# Shaping a minibinder for bacterial HPr

His15 is the signature residue of HPr, the bacterial phosphocarrier protein, where it holds the phosphoryl group that is relayed during sugar uptake. Around it, the target offers Thr16, Arg17 and Thr20 on one helix, Ser46 in a loop, and the hydrophobic Ile47, Leu48, Leu51 and Ile52 on another helix.

The target sequence: MIQQSVRIVNKHGLHTRPATVFVTQATKFKSDVFVIYNGVRVNAKSILGLLILAVEPGAKITIEADGDDEKEAIEKLVALTQNKFNLE

The starting binder, an 86-residue miniprotein: MSKRERQLEIIDKLFLYIAENFPHSDEFDRIIINFVKGLMSSEDLRRFLEEKVDDFLEKLRPYLSEDDWKEIRRKFEELMEELKRL

The two are predicted to dock like this:
Amino acid sequence: MIQQSVRIVNKHGLHTRPATVFVTQATKFKSDVFVIYNGVRVNAKSILGLLILAVEPGAKITIEADGDDEKEAIEKLVALTQNKFNLE
Amino acid sequence: MSKRERQLEIIDKLFLYIAENFPHSDEFDRIIINFVKGLMSSEDLRRFLEEKVDDFLEKLRPYLSEDDWKEIRRKFEELMEELKRL
């Protein structure tokens, strides 16, 4: 199990389009993936889970991955987030 | 896997479809997020949808073309039929 924090720098936070991109990438990994924000931990392979977090622009989230490919999952999802989900 | 978890898998697919295929605006996204918060806090997902989906769709309507409106409404009708079979 690996955790790493990353800042959401997208103009409108983790809204529907960034959340969709994140879910699509997270689903490609065999590891369980979670996002933690303000003490709430949600399944990162669920669009419903990510949307309820309501992550604001500039906020920090923690990405957690647990499984055989956990290192690759963390590296990919952190990079995706730092690159503004390739949307901006 | 529980019945609730099976229901959420089906509902999740529909909301992913909506997020991928329809226009986004700040207000459209806010309406989606508010509905999802209510849904996820409910104890009975099917009952919540039966009671709340019409108001939700009406709130989205100003942000959708007539064709997109009809498509989303049809998708929710299909969802409700699928949930009945669980």

Every structure and binding effect here is computed, not measured. Each trial mutates the running best, initially the starting binder, and is compared with it.

## I11T/F15Y

Ile11 and Phe15, in the binder's first helix, both rest against target Leu48. Does I11T/F15Y gain or lose predicted affinity?

It loses heavily, and no reliable bound structure emerges. Both mutations bring hydroxyls to a hydrophobic contact, a plausible cost.

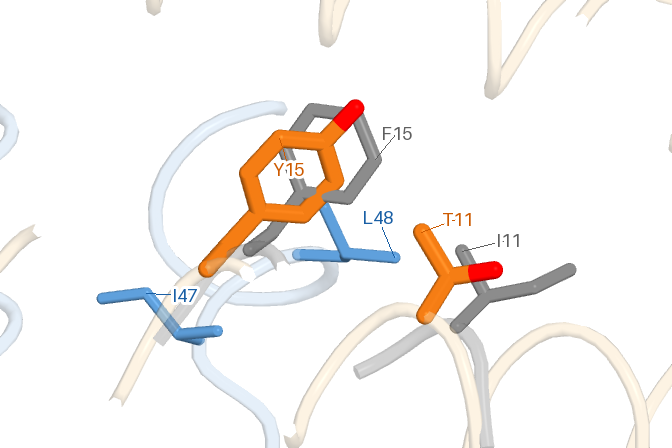
I11T and F15Y near target Ile47 and Leu48, with old side chains gray, new ones orange and target residues blue. In every panel, a dashed line is a polar contact in that particular model; some don't hold up in repeat predictions, and the text doesn't count them.

## I11L/F15N/D26N

The same pair covering target Leu48 changes, along with second-helix Asp26, which grazes target His12. Is I11L/F15N/D26N likely to gain or lose affinity?

A large loss is likely, and the binder's placement becomes uncertain. Trading phenylalanine for small, polar asparagine is the obvious suspect, though it is not tested alone.

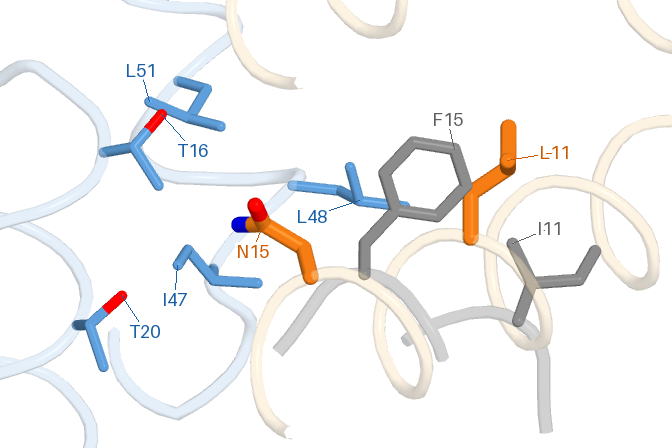
I11L and F15N near target Ile47, Leu48 and Leu51.

## L16I/M40R

The binder's first-helix Leu16 touches target Ile47, while second-helix Met40 meets target Leu48 and Ile52. Does L16I/M40R raise predicted binding?

No, it lowers it sharply. Both replacements keep their partners, so contacts alone don't explain this. Arginine's charge may sit poorly among hydrophobic side chains.

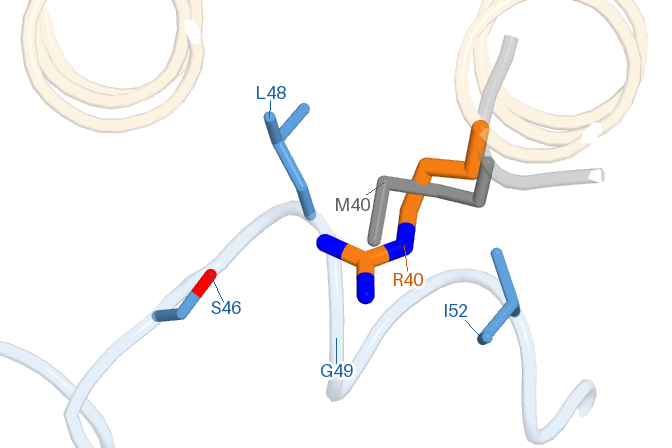
M40R near target Leu48 and Ile52.

## D12K/L16M

Binder Asp12, in the first helix, hydrogen-bonds to target Ser46 and the backbone of Ile47 and Leu48. Binder Leu16 leans on that same Ile47. Does D12K/L16M gain or lose computed affinity?

It loses a great deal, leaving no dependable complex. Aspartate can accept hydrogen bonds from backbone NH groups at a helix's start, which lysine's side chain cannot.

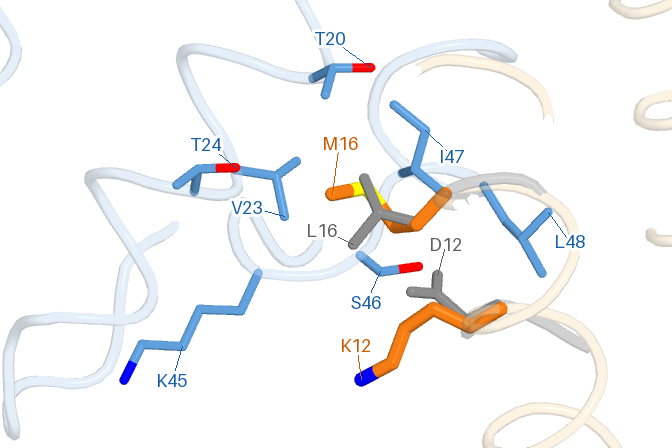
D12K and L16M near target Ser46, Ile47 and Leu48.

## L16V

Now binder Leu16, the neighbor of target Ile47, changes alone. Is L16V likely to gain or lose affinity?

It is likely to lose. Valine still reaches Ile47, but being shorter, it probably fills the space less well.

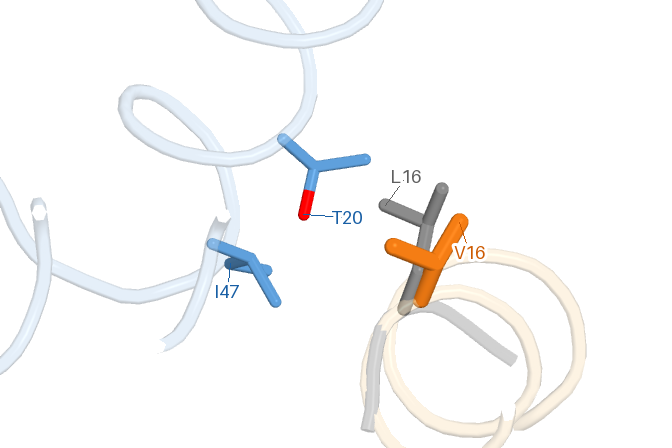
L16V near target Thr20 and Ile47.

## D12K/H24R

Binder Asp12 bonds to target Ser46 and the adjoining backbone, and the binder's loop residue His24 lies against target Thr16 and Arg17. Does D12K/H24R raise modelled binding?

No, binding falls steeply, with no trustworthy arrangement of the chains. Both D12K variants fare this way, casting suspicion on the lysine without isolating it.

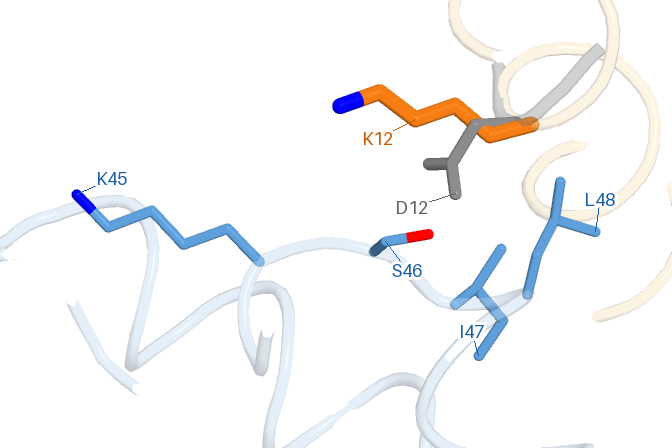
D12K near target Lys45, Ser46, Ile47 and Leu48.

## I32L

Ile32, in the binder's second helix, only brushes target Leu51. Does I32L gain or lose predicted affinity?

It gains, and becomes the running best. Leucine lightly touches both target Thr16 and Leu51. Branching farther from the backbone may suit this gap, and leucine also favors helices.

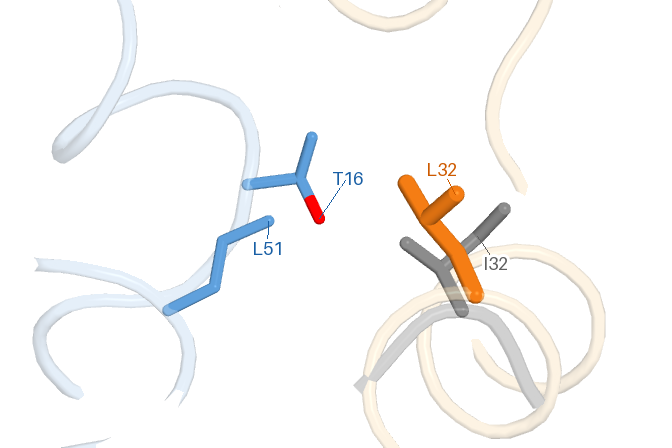
I32L near target Thr16 and Leu51.

## L16F/L32F/K37H

Binder Leu16 contacts target Ile47, Leu32 skims target Thr16 and Leu51, and second-helix Lys37 lies along target Ile52. Is L16F/L32F/K37H likely to gain or lose affinity?

A gain is likely, and all three mutations are carried forward. Phe16 spans target Thr20, Val23 and Ile47, while Phe32 sits firmly against Thr16 and Leu51. His37 keeps Ile52 and hydrogen-bonds to Leu51's backbone.

Binder Glu20 lets go of target Thr20 and Thr24, but fuller hydrophobic packing may outweigh that. No single mutation can claim the credit.

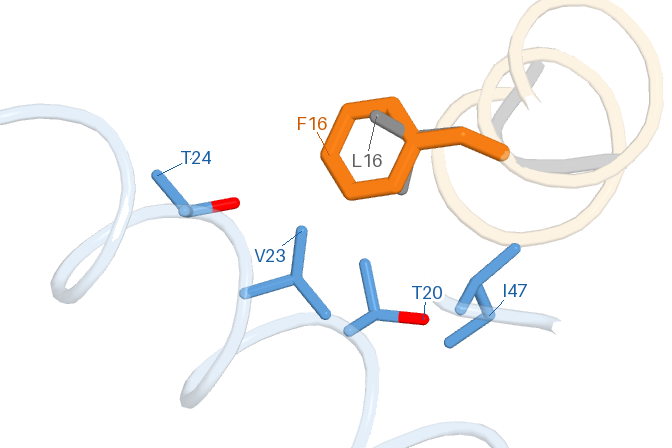
L16F near target Thr20, Val23, Thr24 and Ile47.

## D12E/F16H

Binder Asp12 holds target Ser46 and the nearby backbone, while Phe16 covers target Thr20, Val23 and Ile47. Does D12E/F16H raise predicted binding?

No, it lowers it. Glu12 preserves the hydrogen bonds. His16 keeps target Val23 and bonds to Thr24, but gives up Thr20 and Ile47, and binder Ile11 leaves target Leu48. The lost hydrophobic contact may matter more than gains elsewhere.

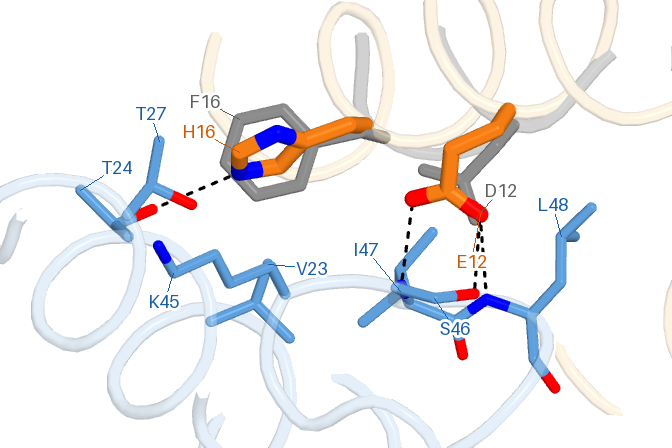
D12E and F16H near target Val23, Thr24, Ser46, Ile47 and Leu48.

## I33V/V36A/H37L

Along the binder's second helix, Ile33 touches target His15 and Leu51, Val36 touches Leu48 and Leu51, and His37 meets Ile52 and Leu51's backbone. Does I33V/V36A/H37L gain or lose computed affinity?

It loses badly. Val33 drops target His15, Ala36 trades Leu51 for Ile52, and Leu37 cannot make the hydrogen bond. Contacts shift elsewhere too, suggesting that the smaller side chains let the binder settle differently.

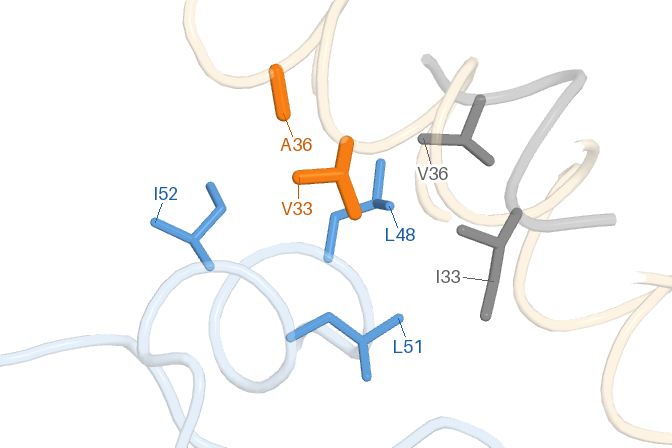
I33V and V36A near target Leu48, Leu51 and Ile52, with the old binder laid onto the new pose.

## I11M/F32Y

Binder Ile11 rests on target Leu48, and Phe32 bridges target Thr16 and Leu51. Is I11M/F32Y likely to gain or lose affinity?

It is likely to lose. Met11 hardly reaches Leu48. Tyr32 keeps both partners, but binder Ile33 and His37 slip off target Leu51 and Ile52, respectively, hinting at a looser fit.

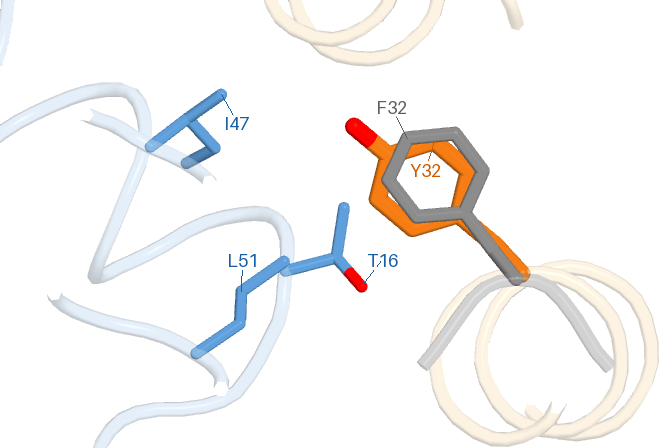
F32Y near target Thr16, Ile47 and Leu51.

## I33V/M40I

Binder Ile33 contacts target His15 and Leu51, and Met40 reaches target Leu48 and Ile52. Does I33V/M40I raise predicted binding?

No, it drops greatly, and the binding mode is unresolved. Both replacements are hydrophobic but shorter, so reach may matter here.

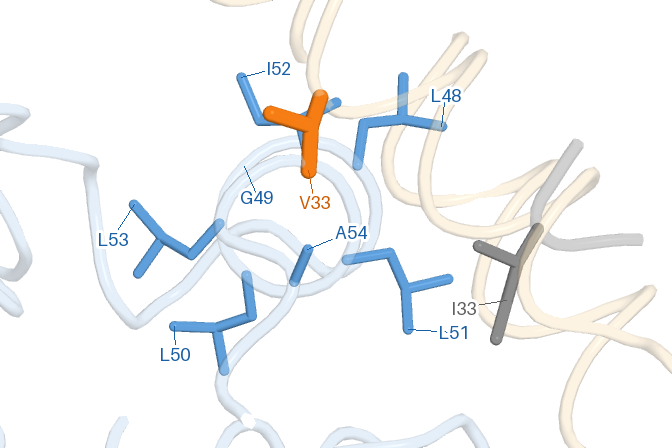
I33V near target Leu51 and Ile52, with the variant laid onto the earlier design's pose.

## P23V/H24K

In the binder's loop, Pro23 has no consistent target contact, while His24 touches target Thr16 and Arg17. Does P23V/H24K gain or lose modelled affinity?

It gains, and both mutations join the running best. Binder Val23 now meets target Thr16, Lys24 has no stable partner, and binder Glu20 regains target Thr20. Removing proline may let the loop settle better, though the two effects cannot be separated.

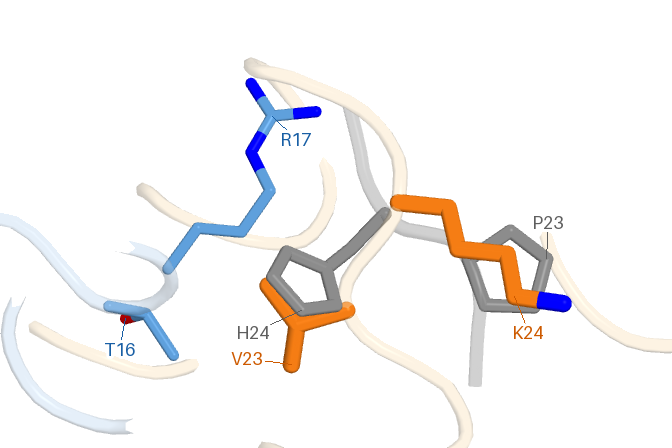
P23V and H24K near target Thr16 and Arg17.

## H37F

Binder His37 lies against target Ile52 and hydrogen-bonds to Leu51's backbone. Is H37F likely to gain or lose affinity?

Probably neither: affinity holds, and the running best keeps histidine. Phe37 retains Ile52 without the hydrogen bond, so that bond seems dispensable when a hydrophobic ring takes its place.

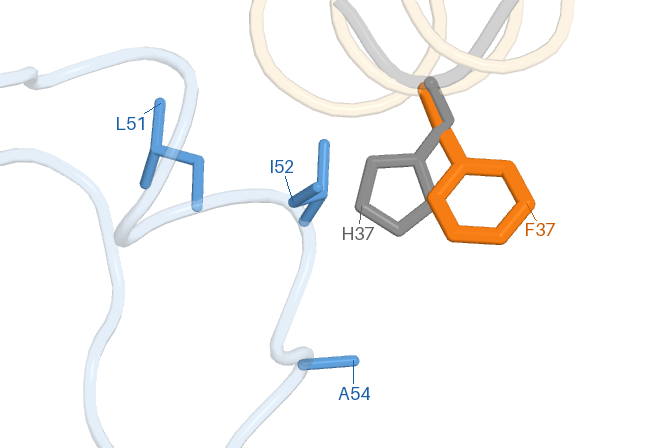
H37F near target Leu51, Ile52 and Ala54.

## F32Y

Binder Phe32, between target Thr16 and Leu51, now changes alone. Does F32Y raise computed binding?

No, it lowers it drastically, and the binder cannot be placed reliably. The added hydroxyl may be crowded or buried without a partner. Tyrosine does fit in the earlier I11M/F32Y model, so an unavoidable clash is doubtful.

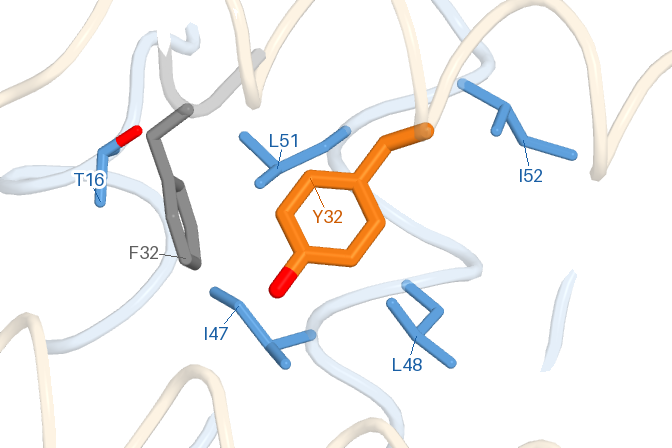
F32Y near target Thr16, Ile47 and Leu51, with the variant laid onto the earlier design's pose.

## F16L/D29E

Binder Phe16 covers target Thr20, Val23 and Ile47, while second-helix Asp29 hydrogen-bonds to target His15 and Thr16. Does F16L/D29E gain or lose predicted affinity?

It loses. Leu16 no longer reaches Thr20. Glu29 bonds to Thr16's side chain and backbone but merely touches His15, and binder His37 loses its hydrogen bond. Either the smaller hydrophobe or the longer acid could be responsible.

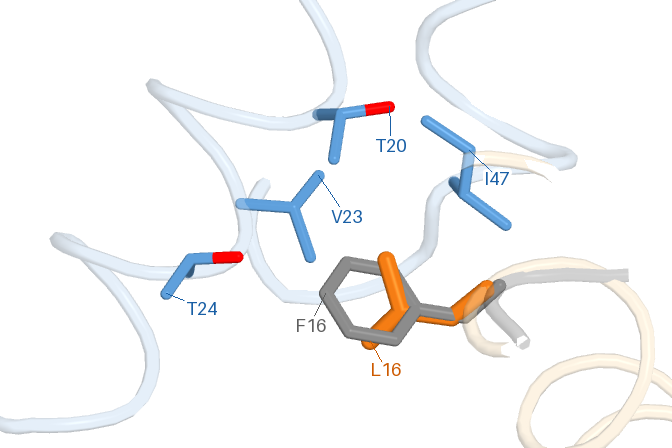
F16L near target Thr20, Val23 and Ile47.

## A19T/V23Q

The binder's first-helix Ala19 grazes target Thr16, Thr20 and Ile47, and its Val23 rests on Thr16. Is A19T/V23Q likely to gain or lose affinity?

A loss is likely. Thr19 contacts target Thr16 and bonds to Thr20, while Gln23 reaches Thr16 and Arg17. However, binder Glu20 loses Thr20 and Phe32 loses Thr16, so the larger side chains may displace useful packing.

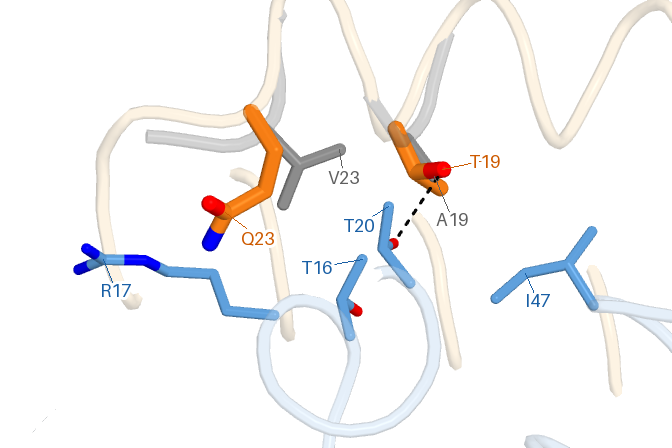
A19T and V23Q near target Thr16, Arg17, Thr20 and Ile47.

## What HPr wants from a binder

The best design overall carries L16F/P23V/H24K/I32F/K37H. It is predicted to bind far better than the start, with a confidently modelled interface.

Its sequence: MSKRERQLEIIDKLFFYIAENFVKSDEFDRIFINFVHGLMSSEDLRRFLEEKVDDFLEKLRPYLSEDDWKEIRRKFEELMEELKRL

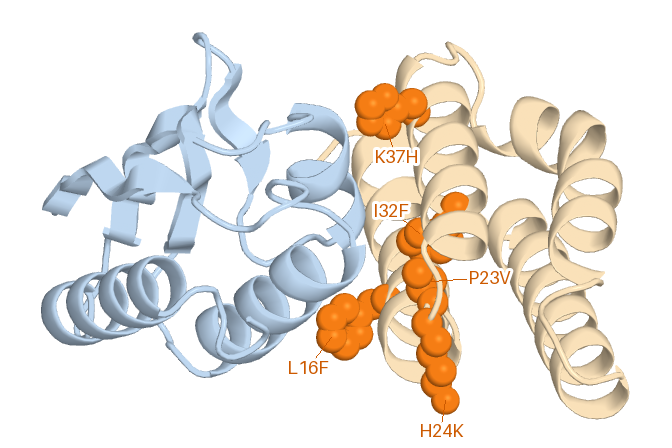
The final complex, with the target pale blue, the binder pale orange and side chains that differ from the start as orange spheres.

The predictions favor broad hydrophobic coverage of target Ile47, Leu48, Leu51 and Ile52, supplied by binder Ile11, Phe15, Ile33, Val36 and Met40. Phenylalanines at binder positions 16 and 32 extend that coverage to the target's Thr16–Val23 stretch, where the binder's Glu20 and Val23 also rest. Binder position 37 accepts either histidine or phenylalanine.

Two acids anchor the favored designs: binder Asp12 at target Ser46 and the following backbone, and binder Asp29 at target His15 and Thr16.

The clearest things to avoid are valine at binder position 16 and tyrosine at 32, each predicted to hurt on its own. Combined mutations also argue, less directly, against positive charge at 12 or 40, polar groups at 11 or 15, and shorter side chains at 33, 36 or 40.